The starting design was a 69-residue minibinder with three helices, modelled against an ATPase from Actinomycetes (the target sequence may be a single domain of it).

Target sequence: MTTTGFDYVITRTLEAPVEQVWAAWTRADRYAQWANAEEVVLDVRPGGAWSSVMVIPGGTRVPLSGRYTEVVENKRLVIGMNVPGREELAIMTLDLAADGDQTRITLSQTLGSVEERDQSEFGSNMLLDGLTAFLSAA

Starting design: LAGLTEEERDRRFRAIPSALTFLSFGLEPRADTELARYLREAREFIERELSPEVYEEFLRWLERRARRR

Computed backbone of the complex, before any changes:
Amino acid sequence: MTTTGFDYVITRTLEAPVEQVWAAWTRADRYAQWANAEEVVLDVRPGGAWSSVMVIPGGTRVPLSGRYTEVVENKRLVIGMNVPGREELAIMTLDLAADGDQTRITLSQTLGSVEERDQSEFGSNMLLDGLTAFLSAA
Amino acid sequence: LAGLTEEERDRRFRAIPSALTFLSFGLEPRADTELARYLREAREFIERELSPEVYEEFLRWLERRARRR
């Protein structure tokens, strides 16, 4: 077992109530809007499956799927993604805490290399910027 | 983006969240996998298309998209 995982943690305060932040990740229609995902199916419960279709630059359609490993409504969502060629899920952890009418979101991952960690952190920071903009209109 | 119709801008902006999602769940880019190729394509797209100005426009586009329900 490798004990030298490479972590990142991003914490943001979102200008939206925790229920709206939760819905942005757990309702298929809301997730599709800000993540621009197609064919979204979310079974939001521990062990529940999720799937969607992502359209990458150039128009290629990539089916994604996985399972939730932890679900605590409005507090914690642990999202596992199936990775072609690997048996282990790629894990992203979301922790939410209500802060009045705002939400503190903490997004974290542990990756197997510095390169993966840096790339994931970069993508996640920008993704959270988009989520922030999406929720500011609520 | 100047000179584009709203439909043309919408199509371009739709690709951005998918590229970001791909990077966010990024795995080590091993040279010999299709996943590594997709991750590289996503990063190159972001570097070429997301100037600070375009990025700000993209964020405003997402904000408006939330209202269009």

The binder's first helix lay between the target's strands and the target helix carrying Phe122, Met126 and Leu127. The following loop reached the target's acidic Glu116, the second helix covered the target's Ile56 and Pro57, and the third ran past the target's Asp129 and Ala133. All structures came from models, and the effects on binding were predicted from those interfaces, not measured. Residues below belong to the binder unless assigned to the target.

Step 1 put serine in place of Phe45, and predicted binding was weaker. The ring, on the second helix, had rested against the target's Pro57, whereas serine found no lasting partner. It was probably too small and polar to cover the proline. The starting sequence remained the working design.

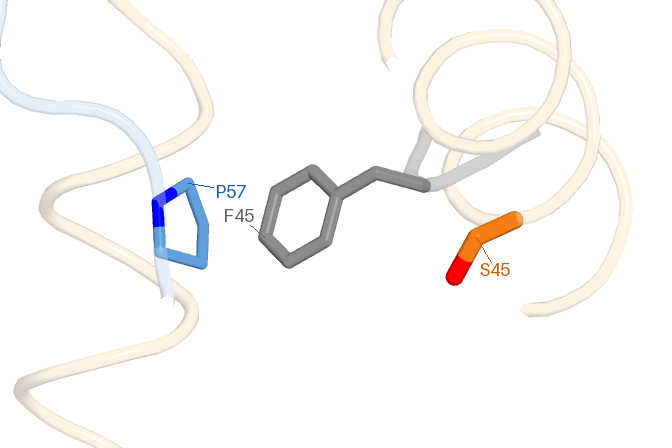
Serine (orange) in place of Phe45 (gray), with the target's Pro57 (blue). Here and below, any dashes link polar atoms that lie close in one sampled model; the text goes by what most predictions agree on, which may be fewer bonds.

In step 2, aspartate in place of Glu28 was predicted to improve binding and was kept. Both loop residues touched the target's like-charged Glu116, although aspartate lacked glutamate's backbone hydrogen bond to it. The shorter side chain may have eased repulsion, but the contacts offered no clear explanation.

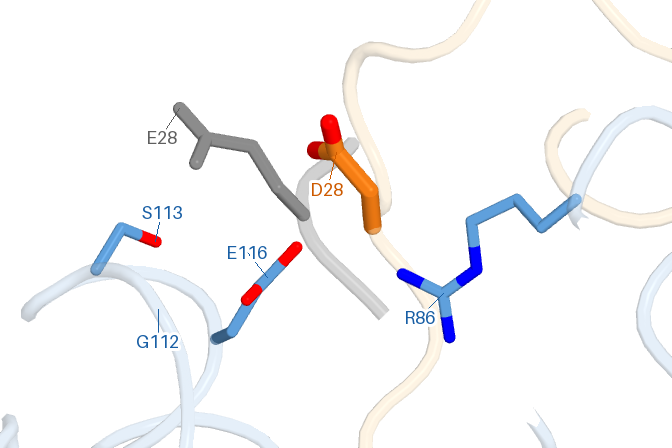
Aspartate in place of Glu28, near the target's Arg86, Ser113 and Glu116.

Step 3 combined alanine in place of Asp28 with asparagine in place of Ile46. Predicted binding was much weaker, and both were dropped. Alanine gave up the contact with the target's Glu116, and asparagine lost isoleucine's packing against the target's Phe122 and Met126. A polar amide plausibly suited that oily patch poorly, though either edit could have been responsible.

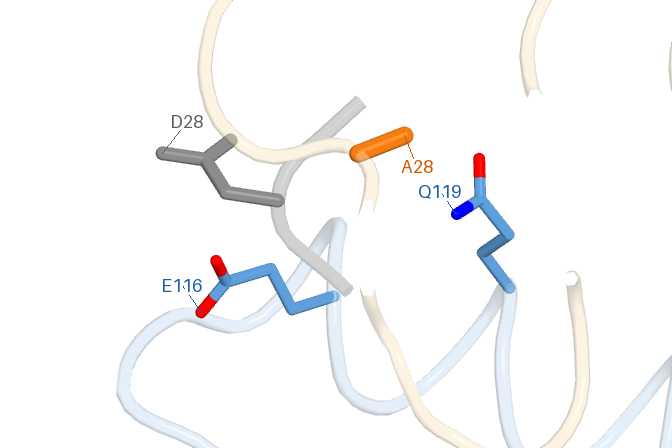
Alanine in place of Asp28, with the target's Glu116 and Gln119.

Leucine in place of Ile46, in step 4, was expected to enhance affinity and joined the working design. Leucine made no consistent target contact, but the backbone of Ser24 gained a hydrogen bond to the target's Gln109. The benefit may have been indirect, through how the binder's helices settled together.

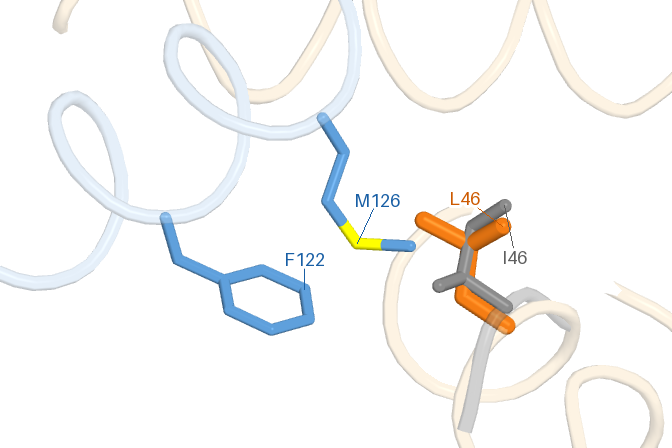
Leucine in place of Ile46, with the target's Phe122 and Met126.

Step 5 introduced tyrosine in place of Pro17 and asparagine in place of Arg30. Predicted binding was stronger, so both stayed. Proline had lain against the target's Ala35 and Asn36; tyrosine kept the latter contact and hydrogen-bonded to the backbone of the target's Trp34. In the loop, a salt bridge to the target's Glu115 became a hydrogen bond. Removing proline may also have steadied the first helix, but neither edit was tested alone.

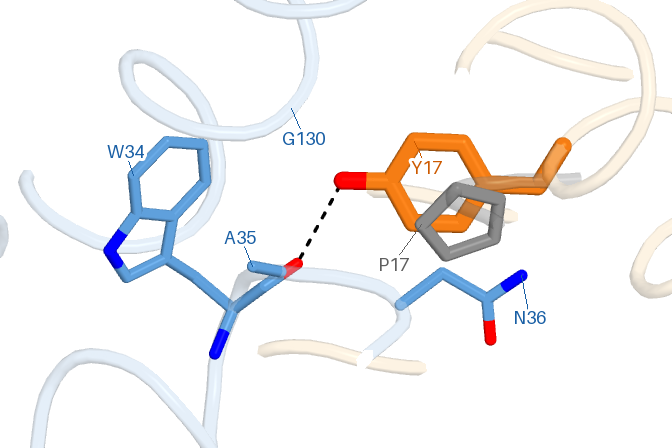
Tyrosine in place of Pro17, among the target's Trp34, Ala35, Asn36 and Gly130.

In step 6, phenylalanine in place of Leu39 and arginine in place of Leu50 were predicted to impair binding severely and were discarded. The leucines had touched the target's Gln119 and Phe122, respectively. The variant could not be placed reliably, so crowding by the ring or a charge beside nonpolar surface were only possible causes.

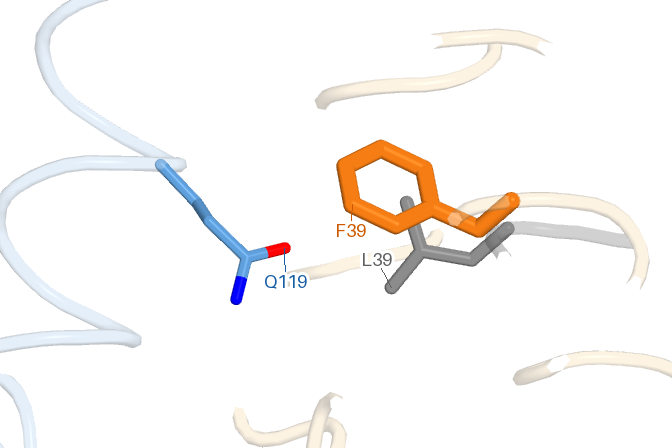
Phenylalanine in place of Leu39, with the target's Gln119.

Step 7 tried glycine in place of Ser24 with arginine in place of Asn30. The pair was expected to reduce affinity greatly and was not kept. Serine had fitted against the target's Gly123 and Ser124, which glycine only grazed, and arginine lost the hydrogen bond to the target's Glu115. Since arginine had occupied this position earlier, suspicion fell more on glycine, without proof.

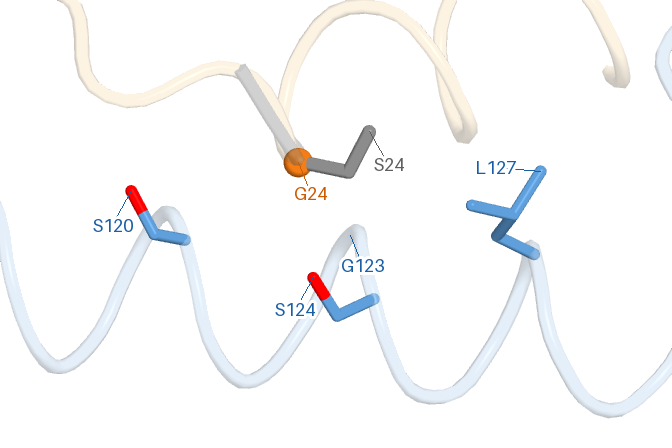
Glycine in place of Ser24, facing the target's Ser120, Gly123, Ser124 and Leu127.

With valine in place of Phe22 and phenylalanine in place of Tyr55, step 8 gave stronger predicted binding and became the working design. Valine still touched the target's Met54 but no longer its Ile56. On the third helix, Phe55 stayed against the target's Met126 and traded tyrosine's hydrogen bond to the target's Asp129 for simple packing. Arg14 also gained a hydrogen bond to the target's Asn36. Which edit helped was unresolved.

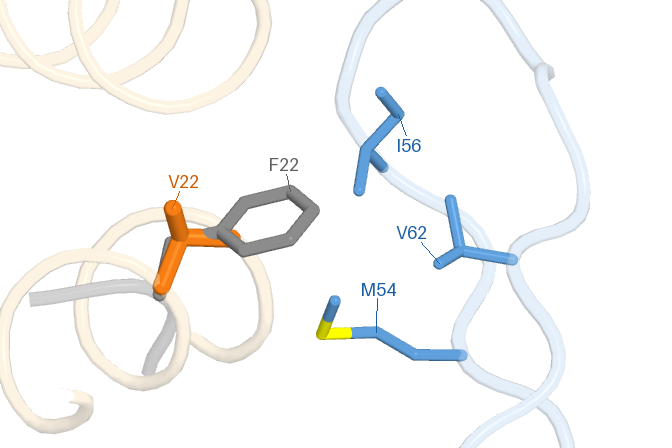
Valine in place of Phe22, with the target's Met54, Ile56 and Val62.

Step 9 put phenylalanine in place of both Leu20 and Leu59, leaving predicted binding about the same. Position 20 exchanged the target's Leu127 for its Phe122, and position 59 exchanged the target's Ala133 for its Met126. The rings seemed to relocate nonpolar contact without improving it, and both leucines were retained.

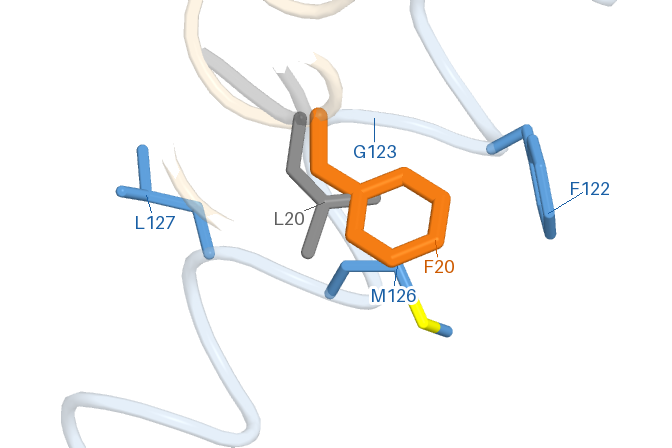
Phenylalanine in place of Leu20, with the target's Phe122, Met126 and Leu127.

In step 10, tyrosine in place of Thr21 and lysine in place of Asn30 made predicted binding far weaker, and neither was adopted. Threonine had touched the target's Met54; tyrosine instead met the target's Leu127 and hydrogen-bonded to its Tyr31. Lysine formed a salt bridge with the target's Glu115. These seemingly favorable contacts did not explain the result, though the ring may have been too bulky for this face of the helix.

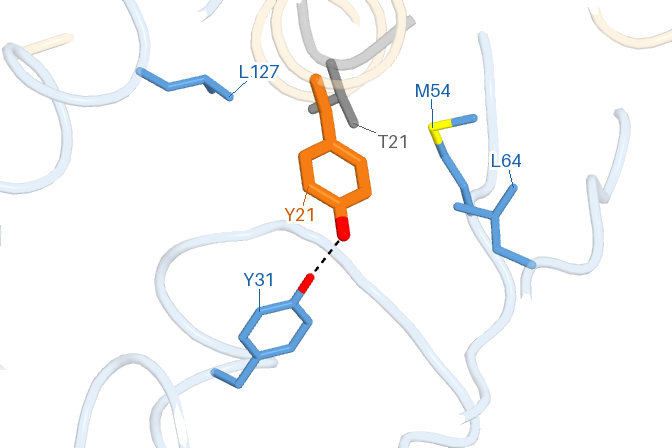
Tyrosine in place of Thr21, among the target's Tyr31, Met54, Leu64 and Leu127.

Step 11, glycine in place of Leu20 and phenylalanine in place of Val22, was predicted to improve binding, and both edits were carried forward. Leucine had leaned on the target's Met126 and Leu127, while glycine only brushed that helix. The restored ring spanned the target's Met54, Ile56 and Val62, and Thr21 reached the target's Leu127. Fuller coverage of the strands, a closer fit allowed by glycine, or both could have accounted for the gain.

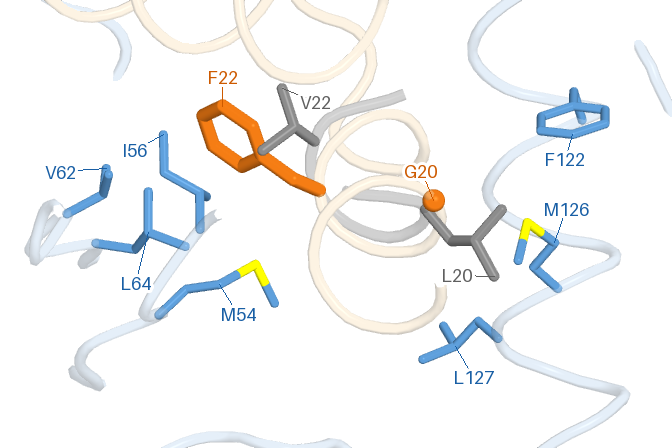
Phenylalanine in place of Val22 and glycine in place of Leu20, with the target's Met54, Ile56, Val62, Met126 and Leu127.

Step 12 paired leucine in place of Asp28 with asparagine in place of Phe55. This was expected to reduce affinity sharply and was set aside. Leucine removed the like-charge pairing and lay against the target's Glu115, Glu116 and Gln119, but the neighboring Leu27 and Pro29 lost contacts there. Asparagine lost the ring's hold on the target's Met126. A disturbed loop or an uncovered methionine may have outweighed any electrostatic relief.

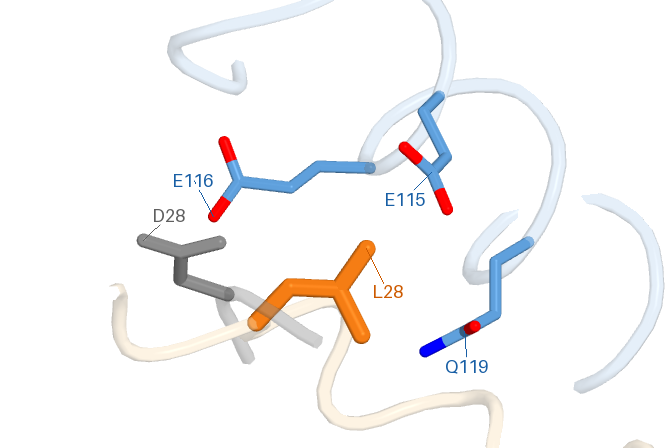
Leucine in place of Asp28, with the target's Glu115, Glu116 and Gln119.

Tyrosine in place of Ile16 and isoleucine in place of Tyr17 came in step 13. Predicted binding was much weaker, and the working design stood. Tyr16 only skimmed the target's Met126, where isoleucine had packed. Ile17 touched the target's Ala35 and Asn36, much as proline once had, but lost the target's Met126 and Gly130 and the hydrogen bond to its Trp34. That suggested a role for tyrosine's reach and hydroxyl at position 17, although the two edits were not separated.

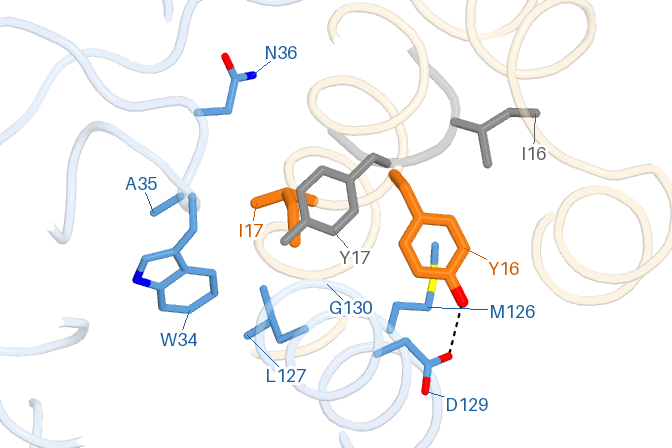
Isoleucine in place of Tyr17 and tyrosine in place of Ile16, with the target's Trp34, Asn36, Met126 and Gly130.

In step 14, alanine in place of both Phe22 and Glu63 was predicted to impair binding and was dropped. Ala22 reached the target's Met54 but not its Ile56 or Val62. Position 63 scarcely met the target's Ala133 in either form, so the missing ring seemed the likelier cause.

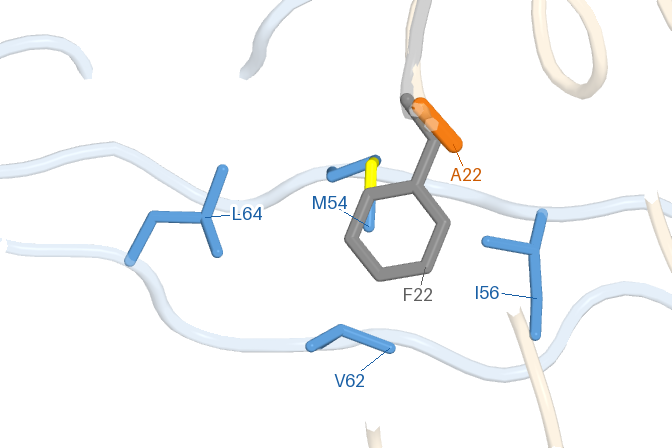
Alanine in place of Phe22, with the target's Met54, Ile56, Val62 and Leu64.

Step 15 put valine in place of Phe25 and histidine in place of Arg65. Predicted binding was far weaker, and neither was kept. Phe25 had nestled among the target's Met54, Leu64 and Met81, while Arg65 made only glancing contact near the target's Gln33. No dependable arrangement emerged for the variant, but valine may have been too small for that hydrophobic pocket.

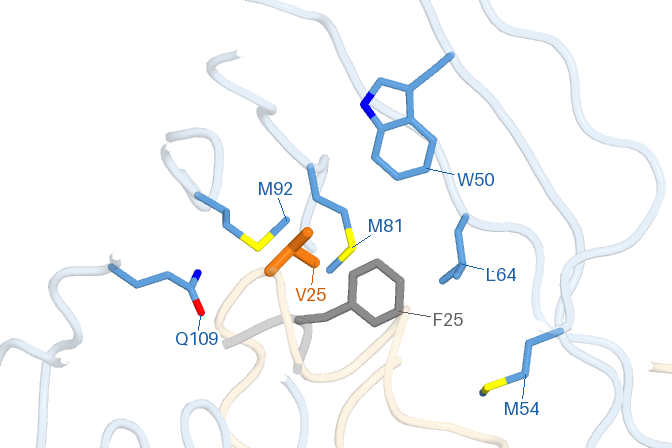
Valine in place of Phe25, among the target's Met54, Leu64, Met81 and Met92.

In step 16, tyrosine in place of Asn30 and methionine in place of Tyr38 left expected affinity essentially unchanged, so the working design was retained. Tyr30 preserved the hydrogen bond to the target's Glu115, and Met38 covered the target's Ile56, Thr60 and Val62 as tyrosine had. Each apparently did its predecessor's job.

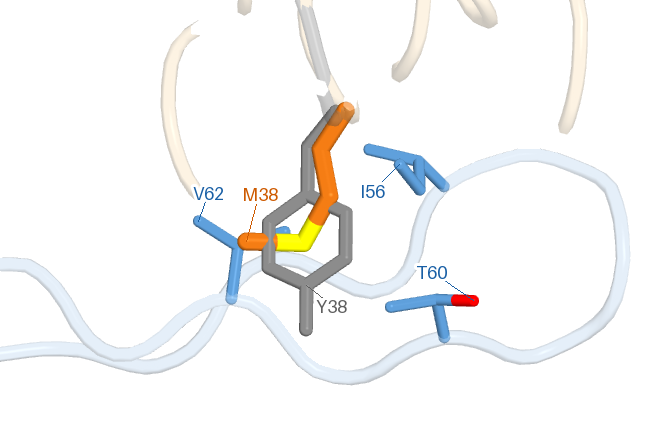
Methionine in place of Tyr38, with the target's Ile56, Thr60 and Val62.

The best design overall was that of step 11, with far stronger predicted binding than the start and a confidently modelled interface. It differed from the start by Tyr17, Gly20, Asp28, Asn30, Leu46 and Phe55.

Final design: LAGLTEEERDRRFRAIYSAGTFLSFGLDPNADTELARYLREAREFLERELSPEVFEEFLRWLERRARRR

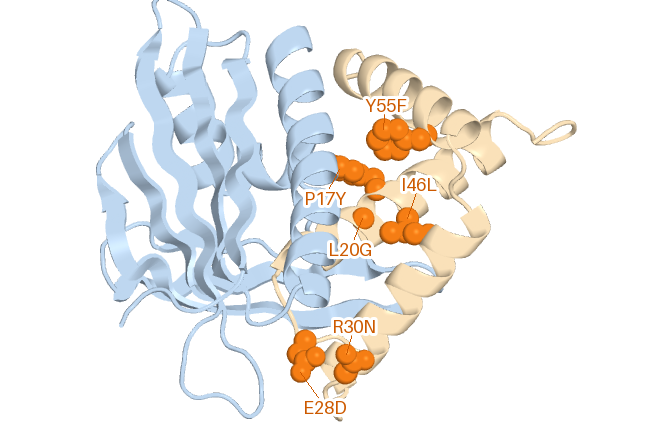
The final complex, with the target pale blue, the binder pale orange and the side chains that differ from the start as orange spheres.

Against this target, the predictions favored a first helix mixing large aromatic and small side chains. Phe22 and Phe25 covered the target's hydrophobic strands, Tyr17 reached the backbone of the target's Trp34, and positions 20, 21 and 24 were small in the best design, although position 20 also tolerated a ring. Around that helix, the models preferred nonpolar support: Phe45 on the target's Pro57, Phe55 on its Met126, leucine at 39, 46 and 50, and tyrosine or methionine at 38. In the loop they favored aspartate over glutamate at 28, and a neutral hydrogen-bonding partner for the target's Glu115 at 30.

The predictions argued against small polar residues at 45, 46 and 55, isoleucine at 17, bulk at 21, alanine at 22, glycine at 24 and valine at 25. Apart from serine at 45, these warnings came from paired edits, so each remained an inference.